# Nanobody mutations against a Bacilli recombinase family protein

The target was a recombinase family protein from Bacilli, possibly a single domain of it.

Target sequence: MIIAYARVSSTDQNVERQIEALKKHGAEKIFVEKKSGVSAIHREEFNHALSFVREGDFFMVEAIDRLGRNYGEVIQTVHTLKEKQVGLMVTSVPLLSEPIGDPL

Starting nanobody, numbered sequentially rather than by an antibody scheme: EVQLVESGGGLVQPGGSLRLSCTTSTSISNLYMEGWYRQAPGKQRELVASITDDGGITYADSMKGRFTISRDNARNTVFLEMNNLTTEDTAVYYCNALFSVGFGEYENYWGQGTQVTVSS

Modelled complex:
């Protein structure tokens, strides 16, 4: 199953554009994080998406910076996906925008 | 499972008009967003128009105000009215729907597609 995560960014306050890219690349389920005050700090929908994915799934984002707020968080997310045997898809990076044989 | 059924495609001359319909097989409660996408042979699928549950509408820039999306909630149907068609509008048109299944969680569905051919 292809599971996607989207969040608004400073350059794209209209989440539909991110959702469009994710749909186009085959996302079947989409978790959307809307920025709302203090609660956005906890990344509630991001954590739901990570707990939902299982072995053989693909985790899809539009850009690498959706995987975390800094380099350390991005690396931890990639490690978590690898431990779960979940592939990573990044729609803004052509080599990562299609499912490949083995998940990351 | 949600099923989307498109209709209204066909052959039309340049400058002509078509109205596409997409009917959902289930109640549209929890519907977040519907839209129309198209795919020409050898090209990637692209957005044509979308409409949200609160009535927000987005059109792709290339449609130049020629297309109109609307919804009839009583019939679980979304429409795409296409006017002043050109050969560049030839594609398979797909209905798309995004349903809320929880806070911040959505499921994405596609129709089977309907062919639109613009040819003199």
């Amino acid at each position: 199953m292809i599971i996607a995560y989207a969040r608004v960014s400073s350059t794209d306050q209209n989440v539909e554009r991110q959702i469009e890219a994710l749909k186009k690349h085959g996302a079947e389920k989409i978790f959307v994080e809307k920025k709302s005050g203090v609660s956005a700090i906890h990344r509630e929908e991001f954590n739901h998406a990570l707990s939902f994915v299982r072995e053989g799934d693909f985790f899809m984002v539009e850009a690498i910076d959706r995987l975390g707020r800094n380099y350390g968080e991005v690396i931890q997310t990639v490690h978590t996906l690898k431990e779960k045997q979940v592939g990573l898809m990044v729609t803004s990076v052509p080599l990562l925008s299609e499912p490949i044989g083995d998940p990351l | 499972e949600v099923q989307l059924v498109e209709s209204g495609g066909g052959l039309v001359q340049p400058g002509g008009s078509l109205r596409l319909s997409c009917t959902t097989s289930t109640s549209i409660s929890n519907l977040y967003m519907e839209g129309w996408y198209r795919q020409a042979p050898g090209k990637q699928r692209e957005l044509v128009a979308s409409i949200t549950d609160d009535g927000g509408i987005t059109y792709a820039d290339s449609m130049k105000g020629r297309f109109t999306i609307s919804r009839d909630n009583a019939r679980n149907t979304v429409f795409l009215e296409m006017n002043n068609l050109t050969t560049e509008d030839t594609a398979v048109y797909y209905c798309n729907a995004l349903f809320s299944v929880g806070f911040g969680e959505y499921e994405n569905y596609w129709g089977q597609g309907t062919q639109v051919t613009v040819s003199s």

Every structure and binding outcome here was computed, not measured.

## CDR3 along the target's strand

Step 1. Following Y106→N, the nanobody was predicted to bind far more weakly. In CDR3, Y106 had hydrogen-bonded backbone to backbone with target I30 and rested against target V32. The mutant could not be placed reliably on the target. Asparagine has the same backbone groups, so the likely problem was the loss of the large aromatic side chain.

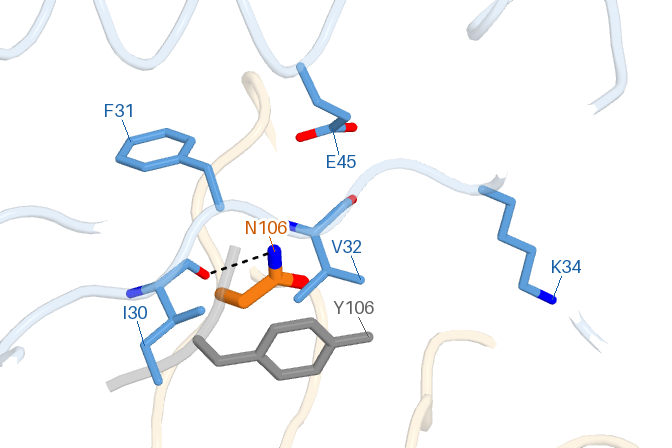
Y106→N near target I30, V32 and K34, with the old side chain in gray, the new one in orange and target residues in blue. These views use one predicted model apiece and draw its polar contacts as dashes; the discussion ignores those that don't recur across predictions.

Step 2. Applied to the starting design, Y106→I was predicted to be very detrimental to binding. Again, no dependable binding mode replaced the contacts with target I30 and V32. Hydrophobicity alone apparently could not stand in for tyrosine's ring and reach.

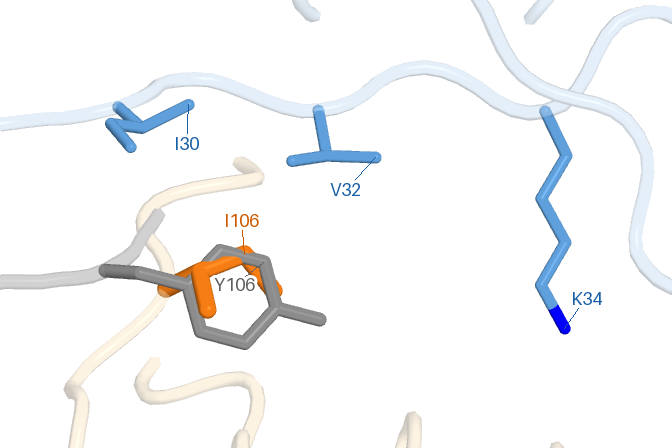
Y106→I beside target I30, V32 and K34.

Step 3. G104→S/E105→R, when placed in the starting design, shifted predicted binding unfavorably. Binder G104 had made a backbone hydrogen bond with target V32, while E105 had lain against target K29 and F31 and formed a salt bridge with that lysine. The mutant's placement was uncertain, and either mutation could have been responsible.

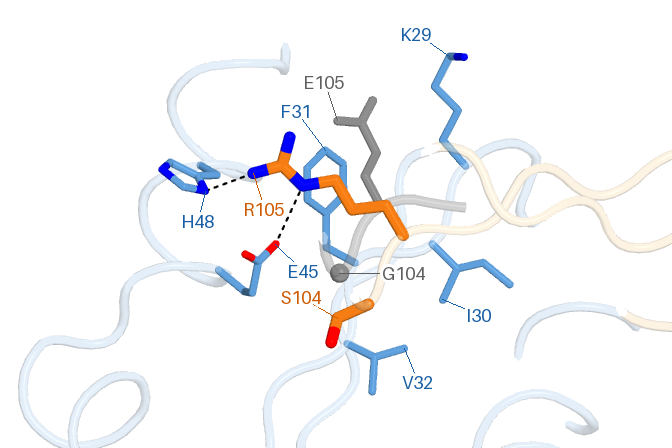
G104→S/E105→R with target K29, F31 and V32.

Step 4. When E105→R was applied alone, predicted binding also went down, so the serine was not needed for a loss. No trustworthy complex emerged, but swapping the salt-bridging glutamate for a positive residue would be expected to repel target K29.

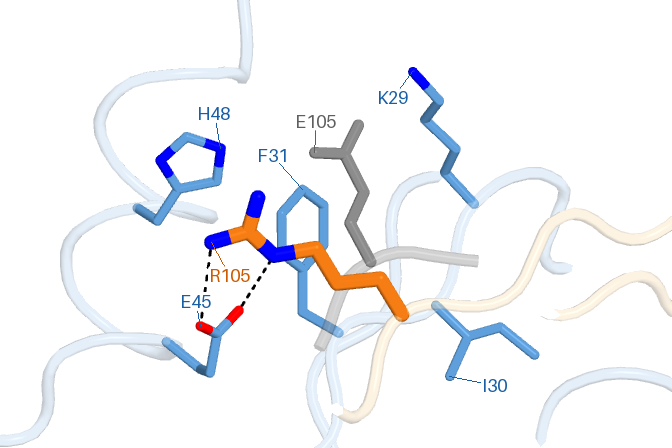
E105→R near target K29, I30 and F31.

Step 5. M33→K/E107→D made a likely far poorer binder than the start, still the best design so far. M33 in CDR1 had leaned on target E16, and binder E107 had formed a salt bridge with target K29. Both new residues offered complementary charges on paper, yet the model found no convincing arrangement, and the loss could not be assigned to either.

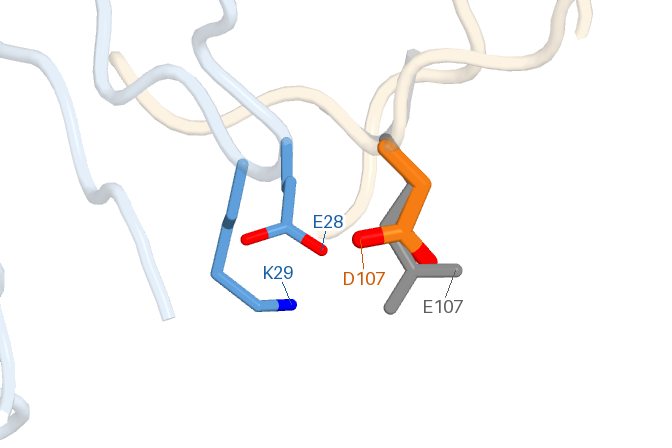
E107→D near target E28 and K29, with the variant laid onto the earlier design's pose.

## The CDR loops between strand and helices

Step 6. Once T52→I/G102→R was in the sequence, predicted affinity was higher, and this became the best design so far. In CDR2, T52 had only grazed target E16, whereas isoleucine settled against it. In CDR3, G102 had lacked a stable partner, whereas arginine reached a target helix, forming a salt bridge with E45 and a hydrogen bond with H48. Longer side chains plausibly closed gaps at both sites, though this step did not separate their contributions.

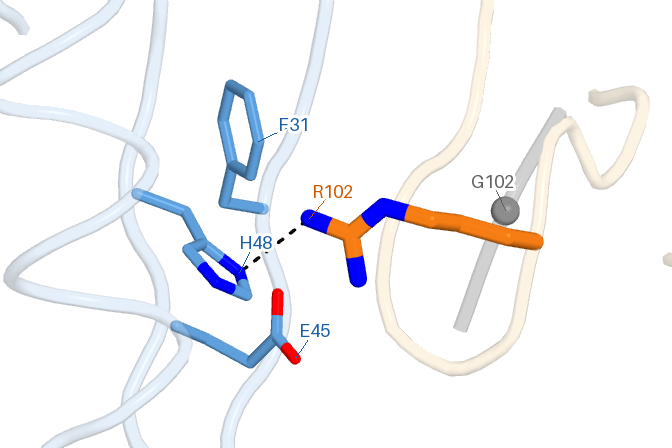
G102→R with target F31, E45 and H48.

Step 7. Following E105→R in this new background, the nanobody was predicted to bind far more weakly. Binder E105 had still been engaging target K29 and F31, and reversing its charge again left the complex poorly defined. The contacts added in step 6 evidently could not compensate.

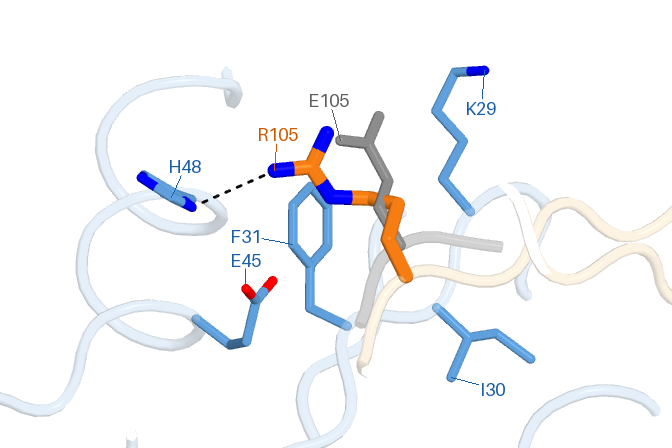
E105→R beside target K29, F31 and H48.

Step 8. Applied to the best design so far, Y32→F/G104→S was predicted to be highly detrimental. Y32 in CDR1 had only brushed target V15, while binder G104 had held the backbone of target V32. Serine may have restricted a loop shape open to glycine, but the mutant had no reliable pose, and the lost tyrosine hydroxyl could also have mattered.

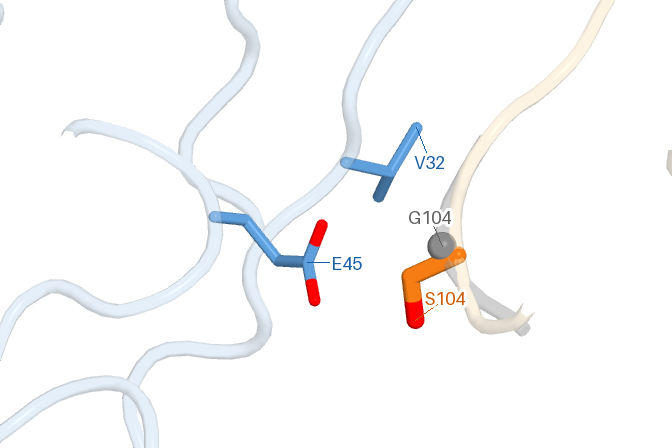
G104→S near target V32 and E45.

Step 9. T58→S/R102→G, when placed in the best design so far, left predicted binding about where it was. T58 in CDR2 had hydrogen-bonded to target E16, and binder R102 had engaged target E45 and H48. Neither replacement kept a lasting contact, so the contacts did not explain the tie. T58 and R102 were retained.

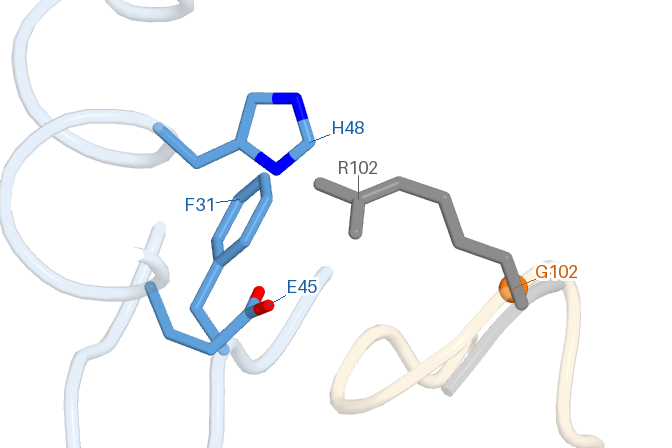
R102→G with target F31, E45 and H48.

Step 10. L31→I gave a likely better binder and became the best design so far. Neither side chain at this CDR1 position touched the target consistently, but nearby binder M33 gained a hydrophobic contact with target I19. Isoleucine branches closer to the backbone than leucine and may have helped indirectly by adjusting the loop.

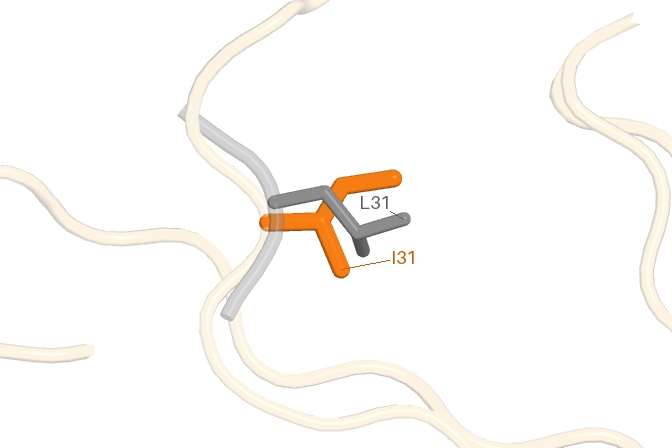
L31→I in the binder, with no target residue close enough to be drawn.

Step 11. Once I52→E was in the sequence, predicted affinity was essentially unchanged. In the model of the best design so far, binder I52 no longer made a persistent contact. Glutamate put a negative charge near target E16, while a similar like-charge pairing between binder D54 and target D12 disappeared. The two effects may have offset each other, and I52 stayed.

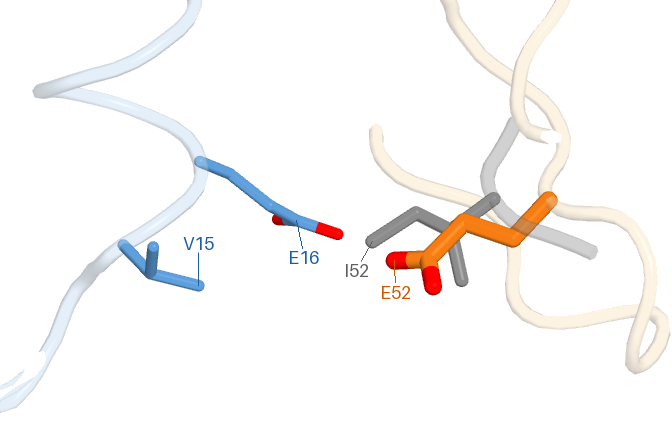
I52→E beside target V15 and E16.

Step 12. When R102→S was applied, predicted binding went down. The salt bridge to target E45 and hydrogen bond to target H48 were lost, presumably because serine was too short and uncharged, although binder N108 gained contact with target K23. This suggested that arginine was useful here. Glycine had been tolerated alongside T58→S in step 9, however, so the cost may depend on the replacement and the surrounding sequence.

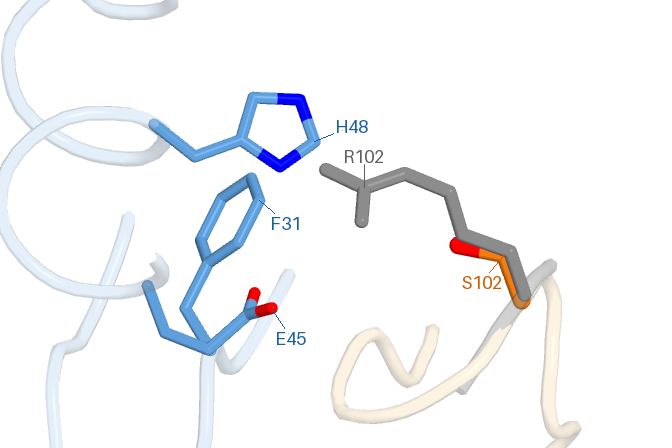
R102→S near target F31, E45 and H48.

## CDR3 from target K23 to K34

Step 13. Following N96→G/E105→Q, the nanobody was predicted to bind far more weakly. Binder N96 had touched and hydrogen-bonded to target K23, and E105 had paired with target K29. Glycine removed the first side chain and glutamine neutralized the second. No credible pose remained, and either loss could have been to blame.

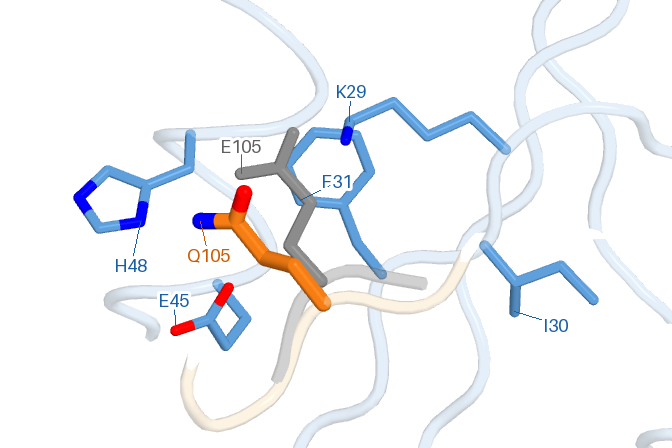
E105→Q with target K29, I30 and F31.

Step 14. Applied to the best design so far, G104→W was predicted to harm binding greatly. Tryptophan kept the backbone hydrogen bond with target V32 and added packing against target V32, K34 and E45. Binder Y37 also gained a hydrogen bond to target E20, and binder N108 met target K23. However, binder R102 lost its salt bridge to target E45, and binder M33 lost target I19. The bulky ring may have displaced interactions worth more than those it created.

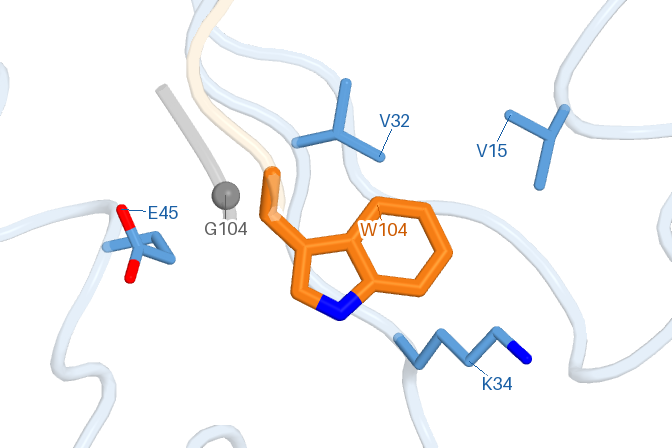
G104→W among target V15, V32, K34 and E45.

Step 15. E105→W/Y106→S shifted predicted binding very unfavorably. It removed both the charge facing target K29 and the ring lying on target V32, and the mutant could not be positioned with confidence. That agreed with the earlier single mutations at these positions, and an aromatic residue one place earlier offered no rescue.

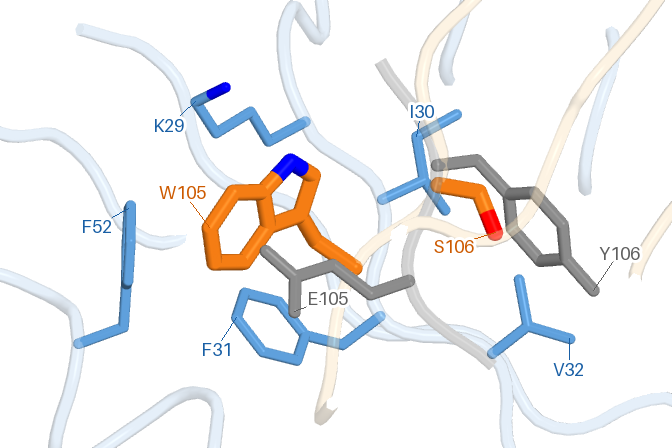
E105→W/Y106→S near target K29, F31, V32 and F52.

## The target helix around I19 and E20

Step 16. When L98→D was applied, predicted binding dropped. L98 in CDR3 had nestled against target I19 and K23. Aspartate stayed against K23 and formed a salt bridge with it, but gave up I19. Binder Y32 and Y106 picked up target I19, binder Y37 hydrogen-bonded to target K23, and binder D54 no longer sat near target D12, while binder N108 lost its hydrogen bond to the backbone of target A27. Stripping water from a carboxylate in a partly hydrophobic site may have cost more than the salt bridge returned.

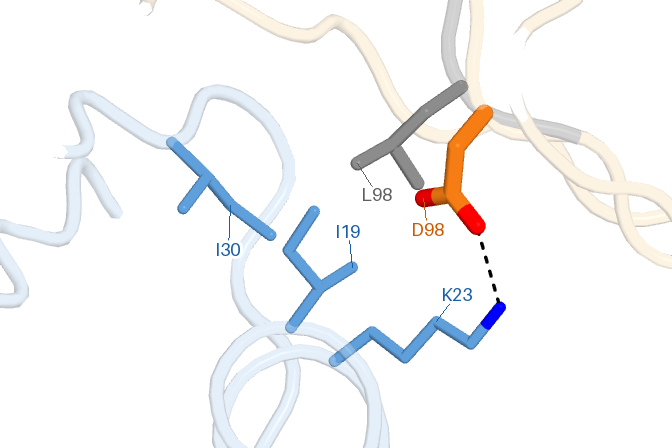
L98→D with target I19, K23 and I30.

Step 17. S50→R/E107→D made a likely better binder than the best design so far, and both mutations were kept. S50 in CDR2 had only skimmed target E16, whereas arginine lay along target E20 and formed a salt bridge with it. Binder D107 preserved the salt bridge to target K29. Elsewhere, binder Y32 gained contact with target I19, framework Y37 hydrogen-bonded to target E20 and K23, and the like-charge pairing of binder D54 with target D12 went away. Arginine plausibly suited this acidic part of the helix, but neither mutation was tested alone.

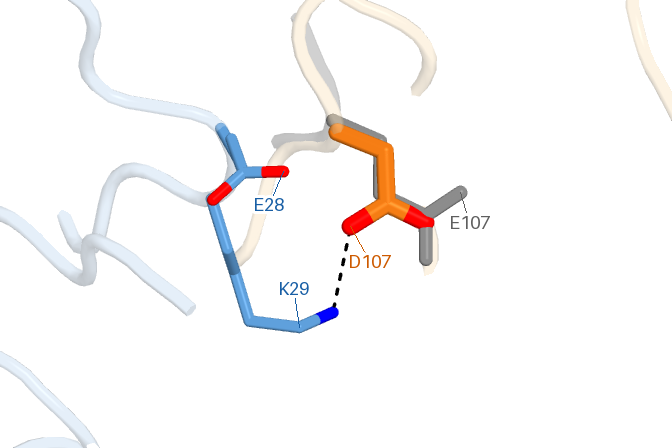
E107→D beside target E28 and K29.

## The whole interface

The best design overall came from step 17 and carried L31→I/S50→R/T52→I/G102→R/E107→D. It was predicted to bind far better than the start, with moderate confidence in the modelled interface.

Final sequence: EVQLVESGGGLVQPGGSLRLSCTTSTSISNIYMEGWYRQAPGKQRELVARIIDDGGITYADSMKGRFTISRDNARNTVFLEMNNLTTEDTAVYYCNALFSVRFGEYDNYWGQGTQVTVSS

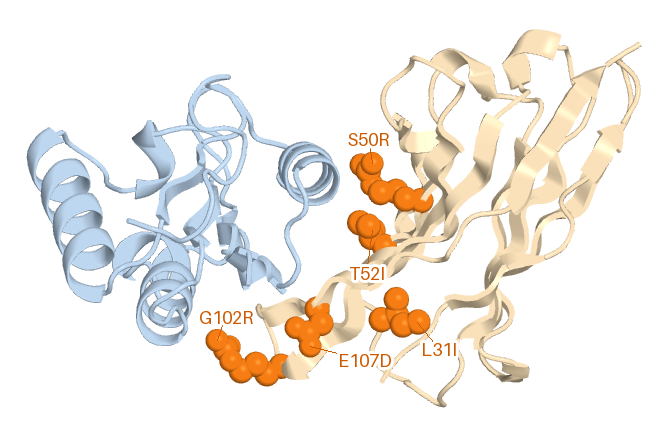
The final complex, with the target in pale blue, the binder in pale orange and side chains that differ from the start as orange spheres.

Above all, the predictions favored a CDR3 running alongside the target's strand, with binder G104, Y106 and N108 bonded backbone to backbone with target V32, I30 and E28. The preferred side chains were glycine at 104, glutamate at 105 facing target K29, and tyrosine at 106 against target V32. Either acidic residue at binder 107 could also pair with that lysine.

Against the helices, the favored design combined hydrophobic M33 and L98 near target I19 and K23 with hydrogen bonds from binder Y37 and N96 to target K23. Arginines at binder 50 and 102 reached target E20 and E45, though the evidence for R50 came only from a double mutation and that for R102 was mixed. Isoleucine was favored at binder 31 without a steady contact of its own, and binder 52 was tolerant.

The predictions argued against a positive charge at binder 105, smaller non-aromatic residues at 106, a bulky ring at 104 and aspartate at 98, even where the replacement made new contacts.